A helical minibinder for a bacterial HTH iclR-type domain-containing protein

The surface that the binder covered on its target, a bacterial HTH iclR-type domain-containing protein, was built mostly from helices, with a few loop residues alongside. It mixed aromatic and aliphatic side chains with polar and charged ones.

Target sequence: MSKYNHNNMRKIETIWHHILLSALADKKFQHTQQEIARMFGYSLSTVNHALGTISEIGAVRKEARFFVLENFQKLLYFWASMRNLSRDIVYRGYYTGSVAEIEGLVPSGVIYAAYSAAKKILGEAPADYSTVYCYADKEVQTEFGLRFPSLKEKQIPNLIVLKVPAVMKKYGKITTLPQTFVDVWNLKDWYSPDFVAALEGKINAVLS

The starting design, a minibinder of 71 residues, had this sequence: SSEGAQIFKELIEDAFNLDPEKHLKVILRFIRRMLKNLPNSPEAKEIADEWKQKLKERLPGYDIDAEYAEV

Folding the sequences together gives this model.
Amino acid sequence: MSKYNHNNMRKIETIWHHILLSALADKKFQHTQQEIARMFGYSLSTVNHALGTISEIGAVRKEARFFVLENFQKLLYFWASMRNLSRDIVYRGYYTGSVAEIEGLVPSGVIYAAYSAAKKILGEAPADYSTVYCYADKEVQTEFGLRFPSLKEKQIPNLIVLKVPAVMKKYGKITTLPQTFVDVWNLKDWYSPDFVAALEGKINAVLS
Amino acid sequence: SSEGAQIFKELIEDAFNLDPEKHLKVILRFIRRMLKNLPNSPEAKEIADEWKQKLKERLPGYDIDAEYAEV
Repeated sequence: MSKYNHNNMRKIETIWHHILLSALADKKFQHTQQEIARMFGYSLSTVNHALGTISEIGAVRKEARFFVLENFQKLLYFWASMRNLSRDIVYRGYYTGSVAEIEGLVPSGVIYAAYSAAKKILGEAPADYSTVYCYADKEVQTEFGLRFPSLKEKQIPNLIVLKVPAVMKKYGKITTLPQTFVDVWNLKDWYSPDFVAALEGKINAVLS
Repeated sequence: SSEGAQIFKELIEDAFNLDPEKHLKVILRFIRRMLKNLPNSPEAKEIADEWKQKLKERLPGYDIDAEYAEV
């Protein structure tokens, strides 16, 4: 179960995300391994590898020519547990100012994540938050060093930039509902459980 | 919430029933993530305590207390 390396883990998470998003956005629960492989340009062995553990725990059921998402919550929480957000961090910054000011200073071309994405998805933040998370490619990452001071010793960052997987760019300018849930699940802030609860409520409302 | 704790209980049970030795790291990861994200849940704490005992009984050659200290 814990033999996923960082590069394989990115492709595997893309597949888990696609299965969850398909259920939420399209009410699509049945898939073929071939359609997913073709959609993302992955090998069939990569797609089959992504289904290994999640079929063993009963999140999906594999058939001869297709598989079915049988337990959305099992896949969601399994992915949340496997998500290693800290390994994707490429920049930590600090800005003396409000979260709204930080969000206004973030370069164009990012994908807003975590609390900023949750606020947009939910229509309002369930609690005040103090850290901005976003995904950025390497080109945009250089802009952060120009726009934000270097992090000082003992300074707690309030801006976190994550390396964006190229595939994420096709889902929009904020992370999707399942990605946002999984990312917030992995945060340590005292208020993050309020966001998790609200996001879970939104997920349940969409699935009902 | 109690719904989240129940899902983690199911994930832990499934991994344990499949092969607790093979899946020990994953089981511990489920417990760790559950406790981190449900810090005020008496259900989550109860599940963690229950499974600590079950892991110790099934895997006596492993130092489960040491693994839980890292949770």

All structures and binding effects described here were predicted by computation, and none was measured. In the starting model, the binder's first helix lay against the target's Ile57, Lys74 and Tyr77, and its second helix ran past the target's Phe78, Ser81 and Met82. Both reached the target's Trp185. Each trial made one or more mutations in the best binder so far, called the current lead, and was compared with it.

Trial 1, p.His23Ile + p.Arg29Phe + p.Asn37Leu, ranked far worse than the starting design. The binder's His23, in a loop, had only grazed the target. On the second helix, Arg29 had rested against the target's Ser81 and Met82 and hydrogen-bonded to the Ser81 backbone, while Asn37 had bonded to the backbone of the target's Trp185. The nonpolar replacements could not supply such bonds, but the variant had no reliable pose, and no single mutation could be blamed.

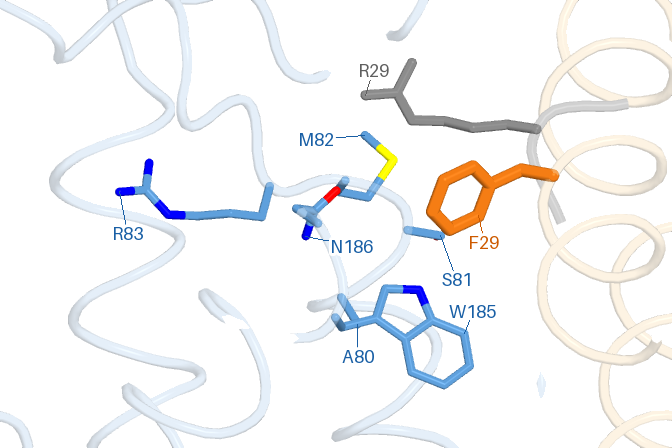
The p.Arg29Phe site, with the old side chain in gray, the new one in orange, and target residues including Ser81 and Met82 in blue. Dashes in these pictures mark polar contacts in a single prediction; the text goes by what most predictions agree on, which may be fewer bonds.

In trial 2, p.Arg33Ile ranked worse. From the second helix, Arg33 had hydrogen-bonded to the target's Asn186 and to the backbone of its Ser81 and Arg83. The variant could not be placed with confidence, but isoleucine probably left this polar patch without a partner.

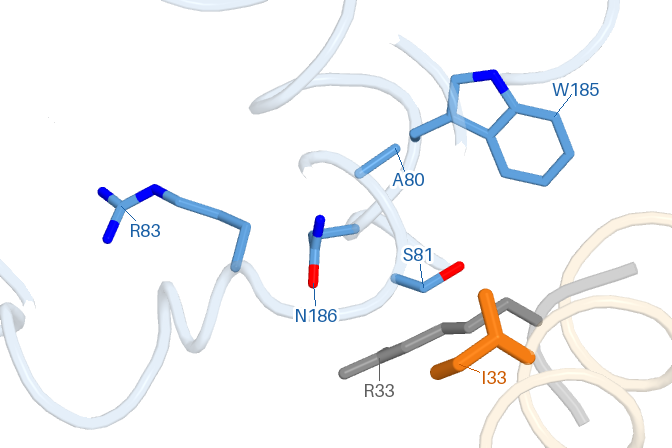
The p.Arg33Ile site with the target's Ser81, Arg83, Trp185 and Asn186.

Trial 3 introduced p.Leu11Glu and ranked far worse. Leu11, on the first helix, had nestled against the target's Lys74 and Tyr77, and no dependable complex emerged with glutamate. A negative charge near a lysine can look attractive, but the cost of stripping water from a carboxylate in a packed site may have outweighed any attraction.

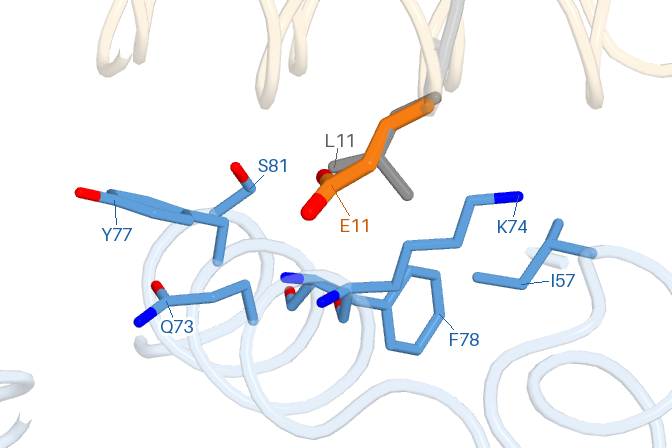
The p.Leu11Glu variant laid onto the earlier pose, with the target's Ile57, Lys74 and Tyr77.

With p.His23Asp, trial 4 ranked worse. The loop histidine had only brushed the target's Met1 and Glu56, and the variant's placement was uncertain, so the contacts explained little. Repulsion between the new aspartate and that glutamate was one possibility.

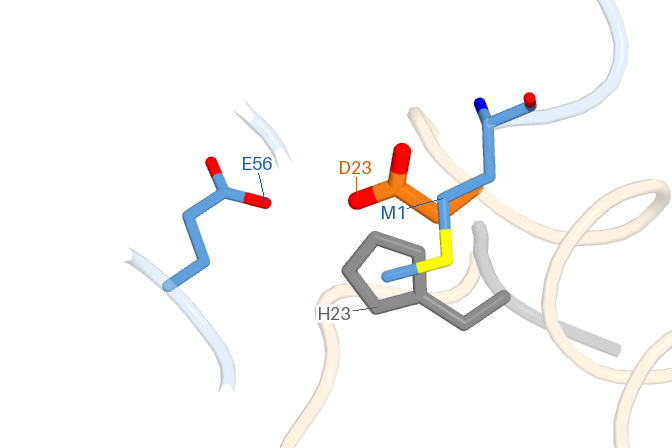
The p.His23Asp variant laid onto the earlier pose, with the target's Met1 and Glu56.

Trial 5, p.Asn37Arg, ranked worse. Asn37 had lain against the target's Trp185 while bonding to its backbone. Arginine can also donate hydrogen bonds, and without a trustworthy pose it was unclear why it fared poorly in this design.

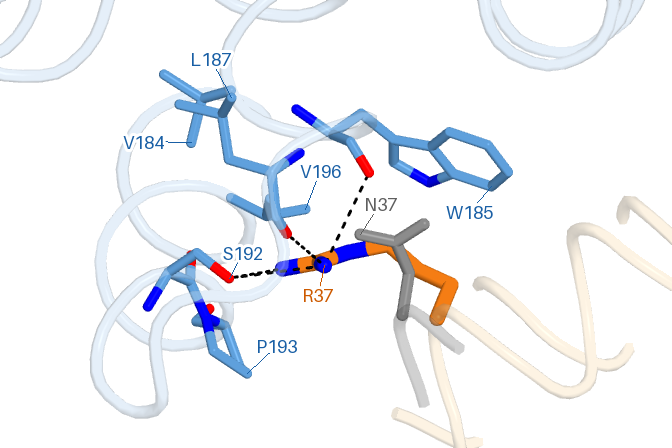
The p.Asn37Arg site with the target's Val184, Trp185, Leu187 and Ser192.

In trial 6, p.Phe8Ala left the ranking about the same. Phe8, on the first helix, had met the rings of the target's Tyr77 and Trp185, whereas alanine made no lasting contact. The binder shifted: its Glu10 gained a salt bridge to the target's Lys74, its Glu3 moved away from the target's like-charged Glu200, and its Leu18 left the target's Glu56. Such adjustments may have offset the missing ring. The starting design remained the current lead.

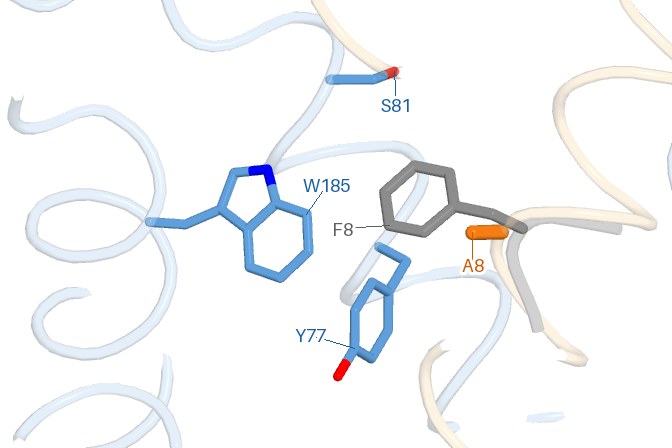
The p.Phe8Ala site with the target's Tyr77, Ser81 and Trp185.

Trial 7 introduced p.Leu18Ala and ranked far better. Leu18, on the first helix, had pressed against the target's Glu56, which alanine hardly reached. The binder's Leu11 gained contact with the target's Ile57, while its Val26 lost contact with the target's Met1. Removing a large hydrophobic group from beside a carboxylate plausibly let the helix settle more comfortably. This variant became the current lead.

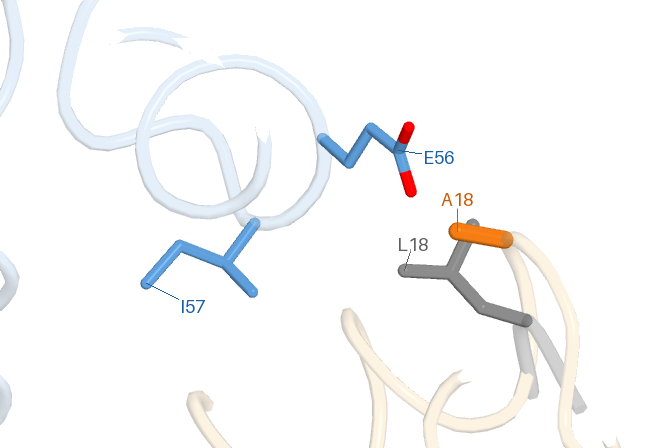
The p.Leu18Ala site with the target's Glu56 and Ile57.

With p.Ile7Tyr, trial 8 ranked far worse. Both side chains sat against the target's Gln73 and Tyr77, so the local contacts did not explain the drop. Further along the first helix, however, Leu11 lost its contact with the target's Ile57, suggesting that the larger ring disturbed how the helix was seated.

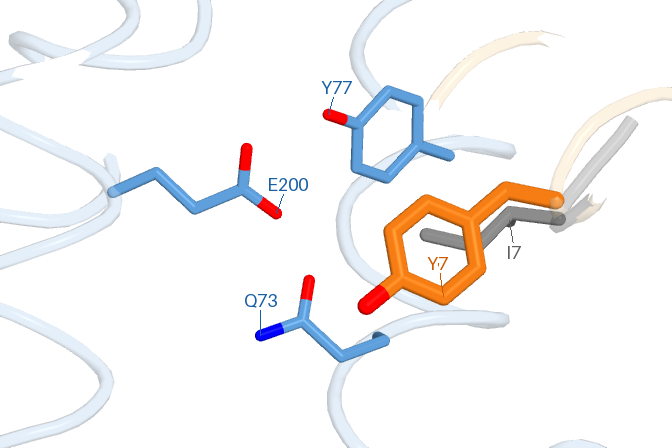
The p.Ile7Tyr site with the target's Gln73, Tyr77 and Glu200.

Trial 9, p.Phe8Tyr + p.Leu11Tyr + p.Lys25His, ranked far worse. The binder's Phe8 had contacted the target's Tyr77 and Trp185, and its Leu11 had fitted among the target's Ile57, Lys74 and Tyr77. Lys25, on the second helix, had scarcely reached the target. Crowding at position 11 was plausible, but no convincing pose was found and the three effects could not be separated.

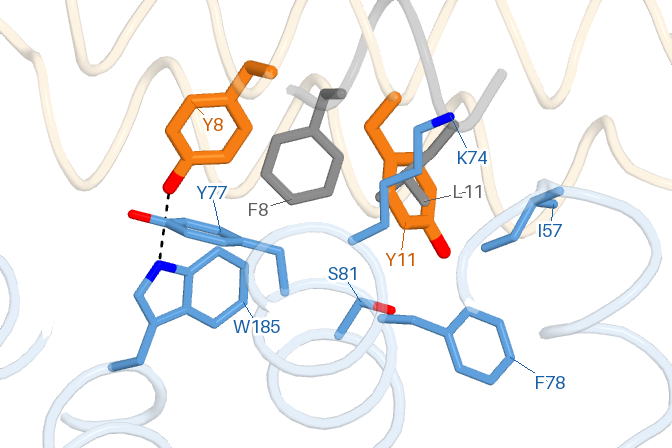
The p.Phe8Tyr and p.Leu11Tyr sites with the target's Ile57, Lys74, Tyr77 and Trp185.

In trial 10, p.Phe30Gln ranked far worse. Phe30 had extended from the second helix onto the target's Phe78 and Ser81. The variant lacked a well-defined pose, probably because a polar amide was a poor substitute for a hydrophobic surface beside the target's ring.

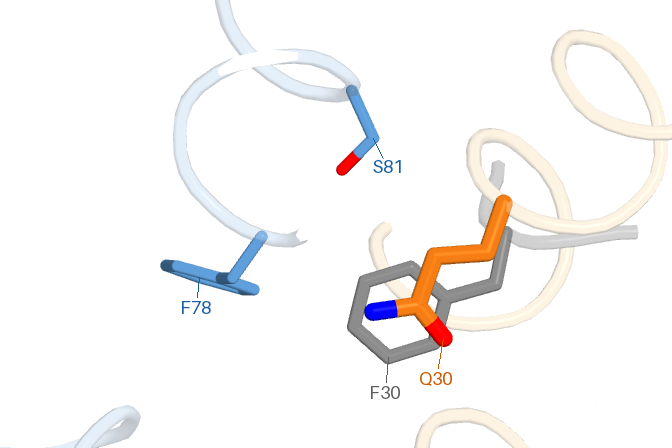
The p.Phe30Gln site with the target's Phe78 and Ser81.

Trial 11 introduced p.Arg33Ser and ranked better. In the current lead, Arg33 had lain across the target's Ser81 and Trp185 and bonded to its Asn186. Serine instead hydrogen-bonded directly to Ser81 and Trp185, and the binder's Ile7 gained contact with the target's Lys74. Taken with the isoleucine result, this suggested a site suited to a small, polar side chain. The mutation was carried forward with p.Leu18Ala.

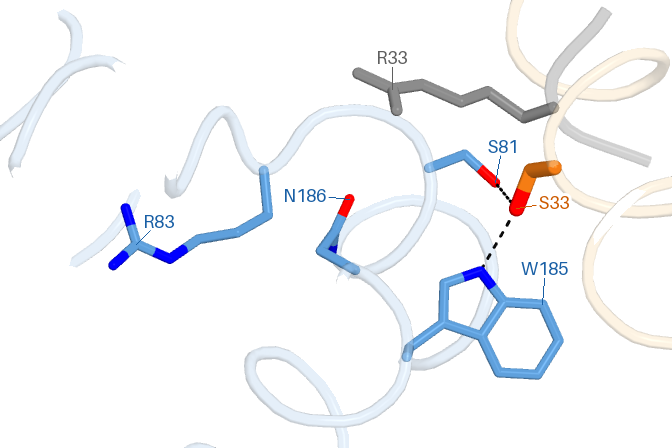
The p.Arg33Ser site with the target's Ser81, Arg83, Trp185 and Asn186.

Trial 12, p.Gly4Met + p.Phe30Leu + p.Asn37His, ranked better. On the first helix, Gly4 had only skimmed the target's Tyr77, whereas methionine lay against both Tyr77 and Trp185, the kind of aromatic surface that suits its flexible, sulfur-containing chain. The binder's Leu30 kept a hydrophobic contact with the target's Phe78 and exchanged Ser81 for Met82. Its His37 preserved asparagine's contacts with the target's Trp185 and added further hydrogen bonding to that residue. Elsewhere, the binder's Glu10 settled against the target's Lys74, and its Leu11 lost the target's Tyr77. No mutation could take the credit alone, and all three entered the current lead.

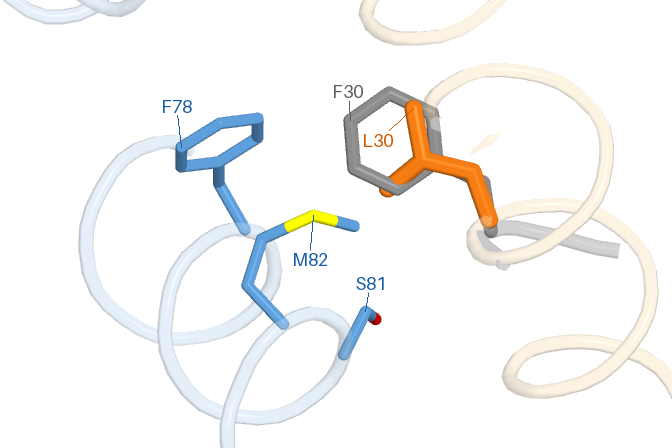
The p.Phe30Leu site with the target's Phe78, Ser81 and Met82.

With p.His37Arg, trial 13 ranked about the same. Arginine stayed against the target's Trp185, bonded to the backbone of Val184, Trp185 and Leu187, and reached Ser192. This wider network brought no predicted advantage, so His37 stayed. Arginine had ranked worse than asparagine in trial 5, a reminder that an outcome depends on the residue replaced and on the surrounding design.

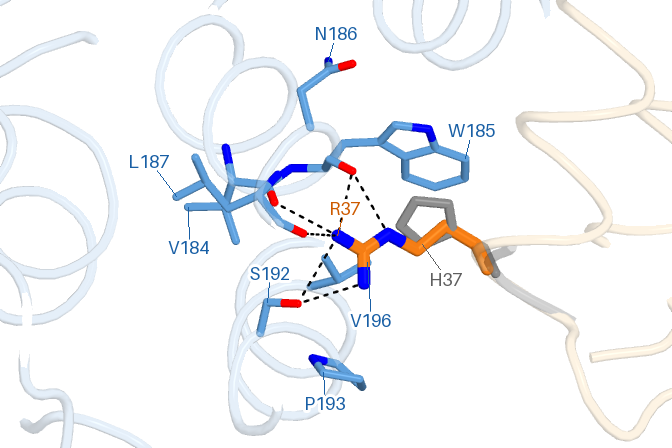
The p.His37Arg site with the target's Val184, Trp185, Leu187 and Ser192.

In trial 14, p.Arg29Tyr ranked roughly level with the current lead and was not kept. By then the binder's Arg29 simply leaned on the target's Met82, without its original hydrogen bond. Tyrosine did likewise, so the charge appeared dispensable.

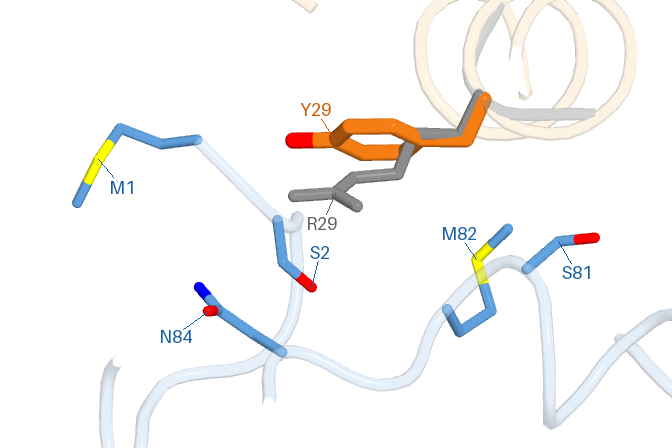
The p.Arg29Tyr site with the target's Ser81, Met82 and Asn84.

Trial 15, p.Leu11Val, left the ranking essentially unchanged. Valine maintained leucine's contacts with the target's Ile57 and Lys74. The position seemed to accept a smaller aliphatic group where it had not accepted glutamate. Leu11 was retained.

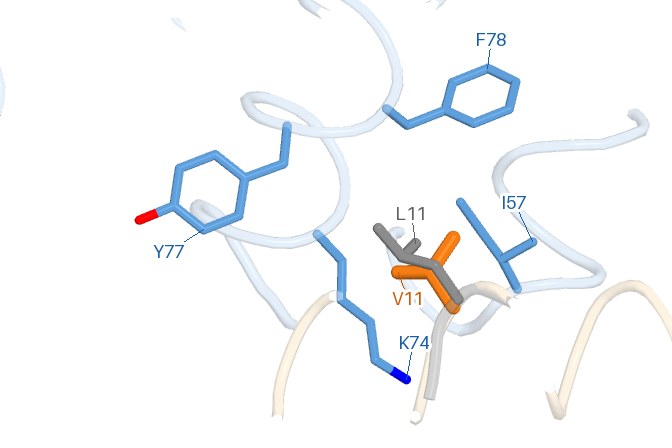
The p.Leu11Val site with the target's Ile57, Lys74, Tyr77 and Phe78.

Trial 16 introduced p.Phe8Ile and ranked about the same. Like phenylalanine, isoleucine touched the target's Tyr77 and Trp185. The binder's Leu11 regained Tyr77, while its Leu30 lost the target's Phe78 and Met82, possibly an even trade. Phe8 stayed, although neither this trial nor the alanine variant suggested that its ring was required.

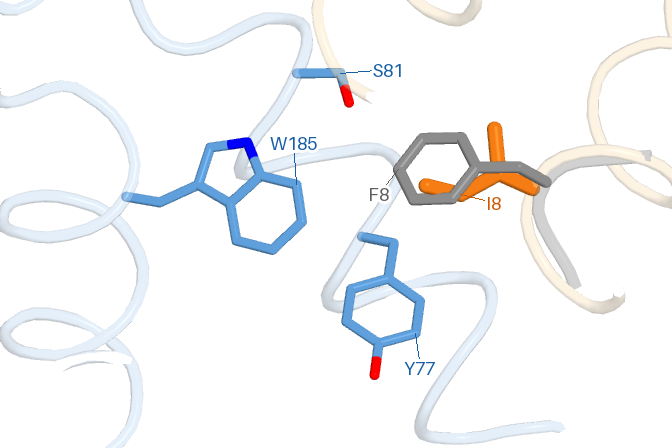
The p.Phe8Ile site with the target's Tyr77, Ser81 and Trp185.

With p.Ala18Arg, trial 17 ranked about even with the current lead. Ala18 had come to rest against the target's Glu56. Arginine kept that contact and added a salt bridge, while the binder's His23 lost contact with the target's Thr53. Because this long side chain was tolerated, leucine's earlier disadvantage probably lay in its shape or hydrophobicity more than in size alone. Ala18 was kept.

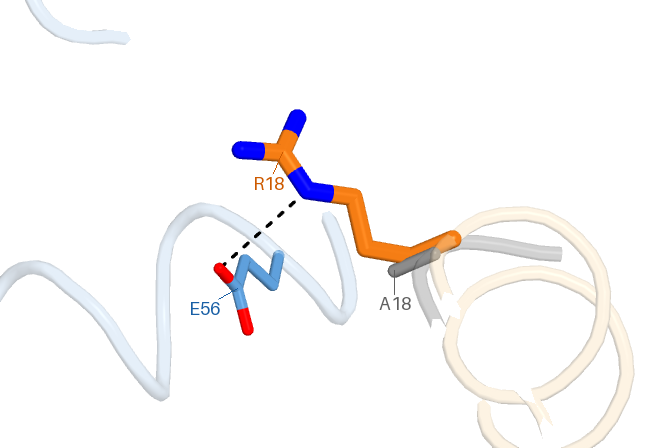
The p.Ala18Arg site with the target's Glu56.

In trial 18, p.Arg29Met made no clear difference to the ranking and was not adopted. Methionine rested on the target's Met82 as arginine and tyrosine had, suggesting that varied side chains with some nonpolar surface could serve there.

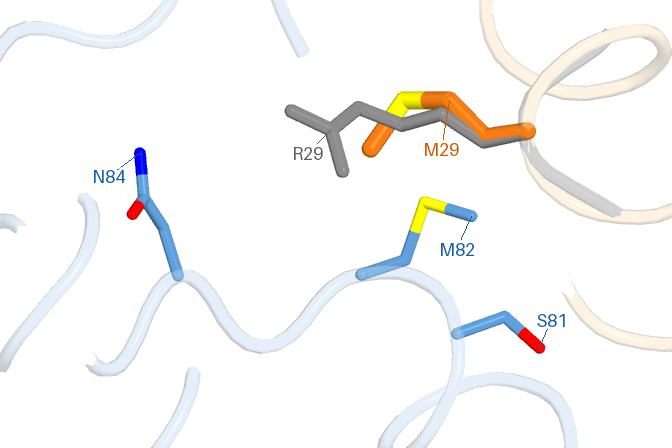
The p.Arg29Met site with the target's Ser81, Met82 and Asn84.

The best design overall came from trial 12 and carried p.Gly4Met + p.Leu18Ala + p.Phe30Leu + p.Arg33Ser + p.Asn37His. It ranked far better than the starting design, and its interface was predicted with confidence.

Final sequence: SSEMAQIFKELIEDAFNADPEKHLKVILRLIRSMLKHLPNSPEAKEIADEWKQKLKERLPGYDIDAEYAEV

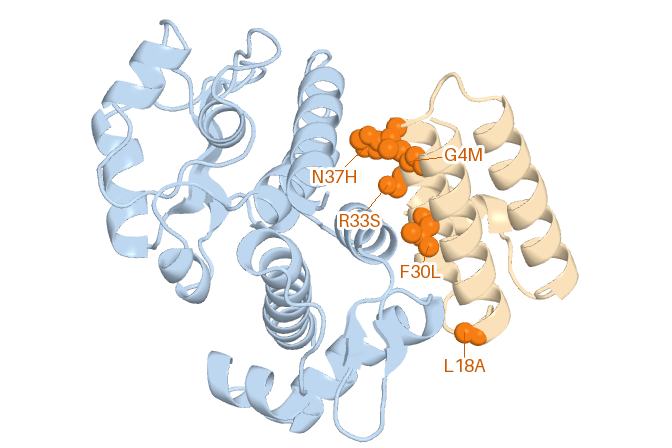
The whole final complex, with the target in pale blue, the binder in pale orange, and side chains that differ from the start as orange spheres.

Against this target, the predictions favored a hydrophobic center of moderately sized side chains. On the binder's first helix, that meant isoleucine at position 7 against the target's Gln73, Lys74 and Tyr77, and leucine or valine at 11 against its Ile57 and Lys74. On the second helix, it meant a nonpolar residue at 30 against the target's Phe78. Methionine at 4, covering the target's Tyr77 and Trp185, belonged to a favorable combination but was never tested alone.

Around that center, the predictions favored a small hydrogen-bonding residue at binder position 33, facing the target's Ser81 and Trp185, and alanine or arginine at 18, beside its Glu56. Histidine or arginine at 37 engaged the target's Trp185 backbone in the improved design, while the binder's Glu10 and Asp14, which were never varied, formed salt bridges with the target's Lys74. Binder positions 8 and 29 were permissive. The choices predicted to be worth avoiding were tyrosine at 7, glutamate at 11, leucine at 18, aspartate at 23, glutamine at 30 and isoleucine at 33.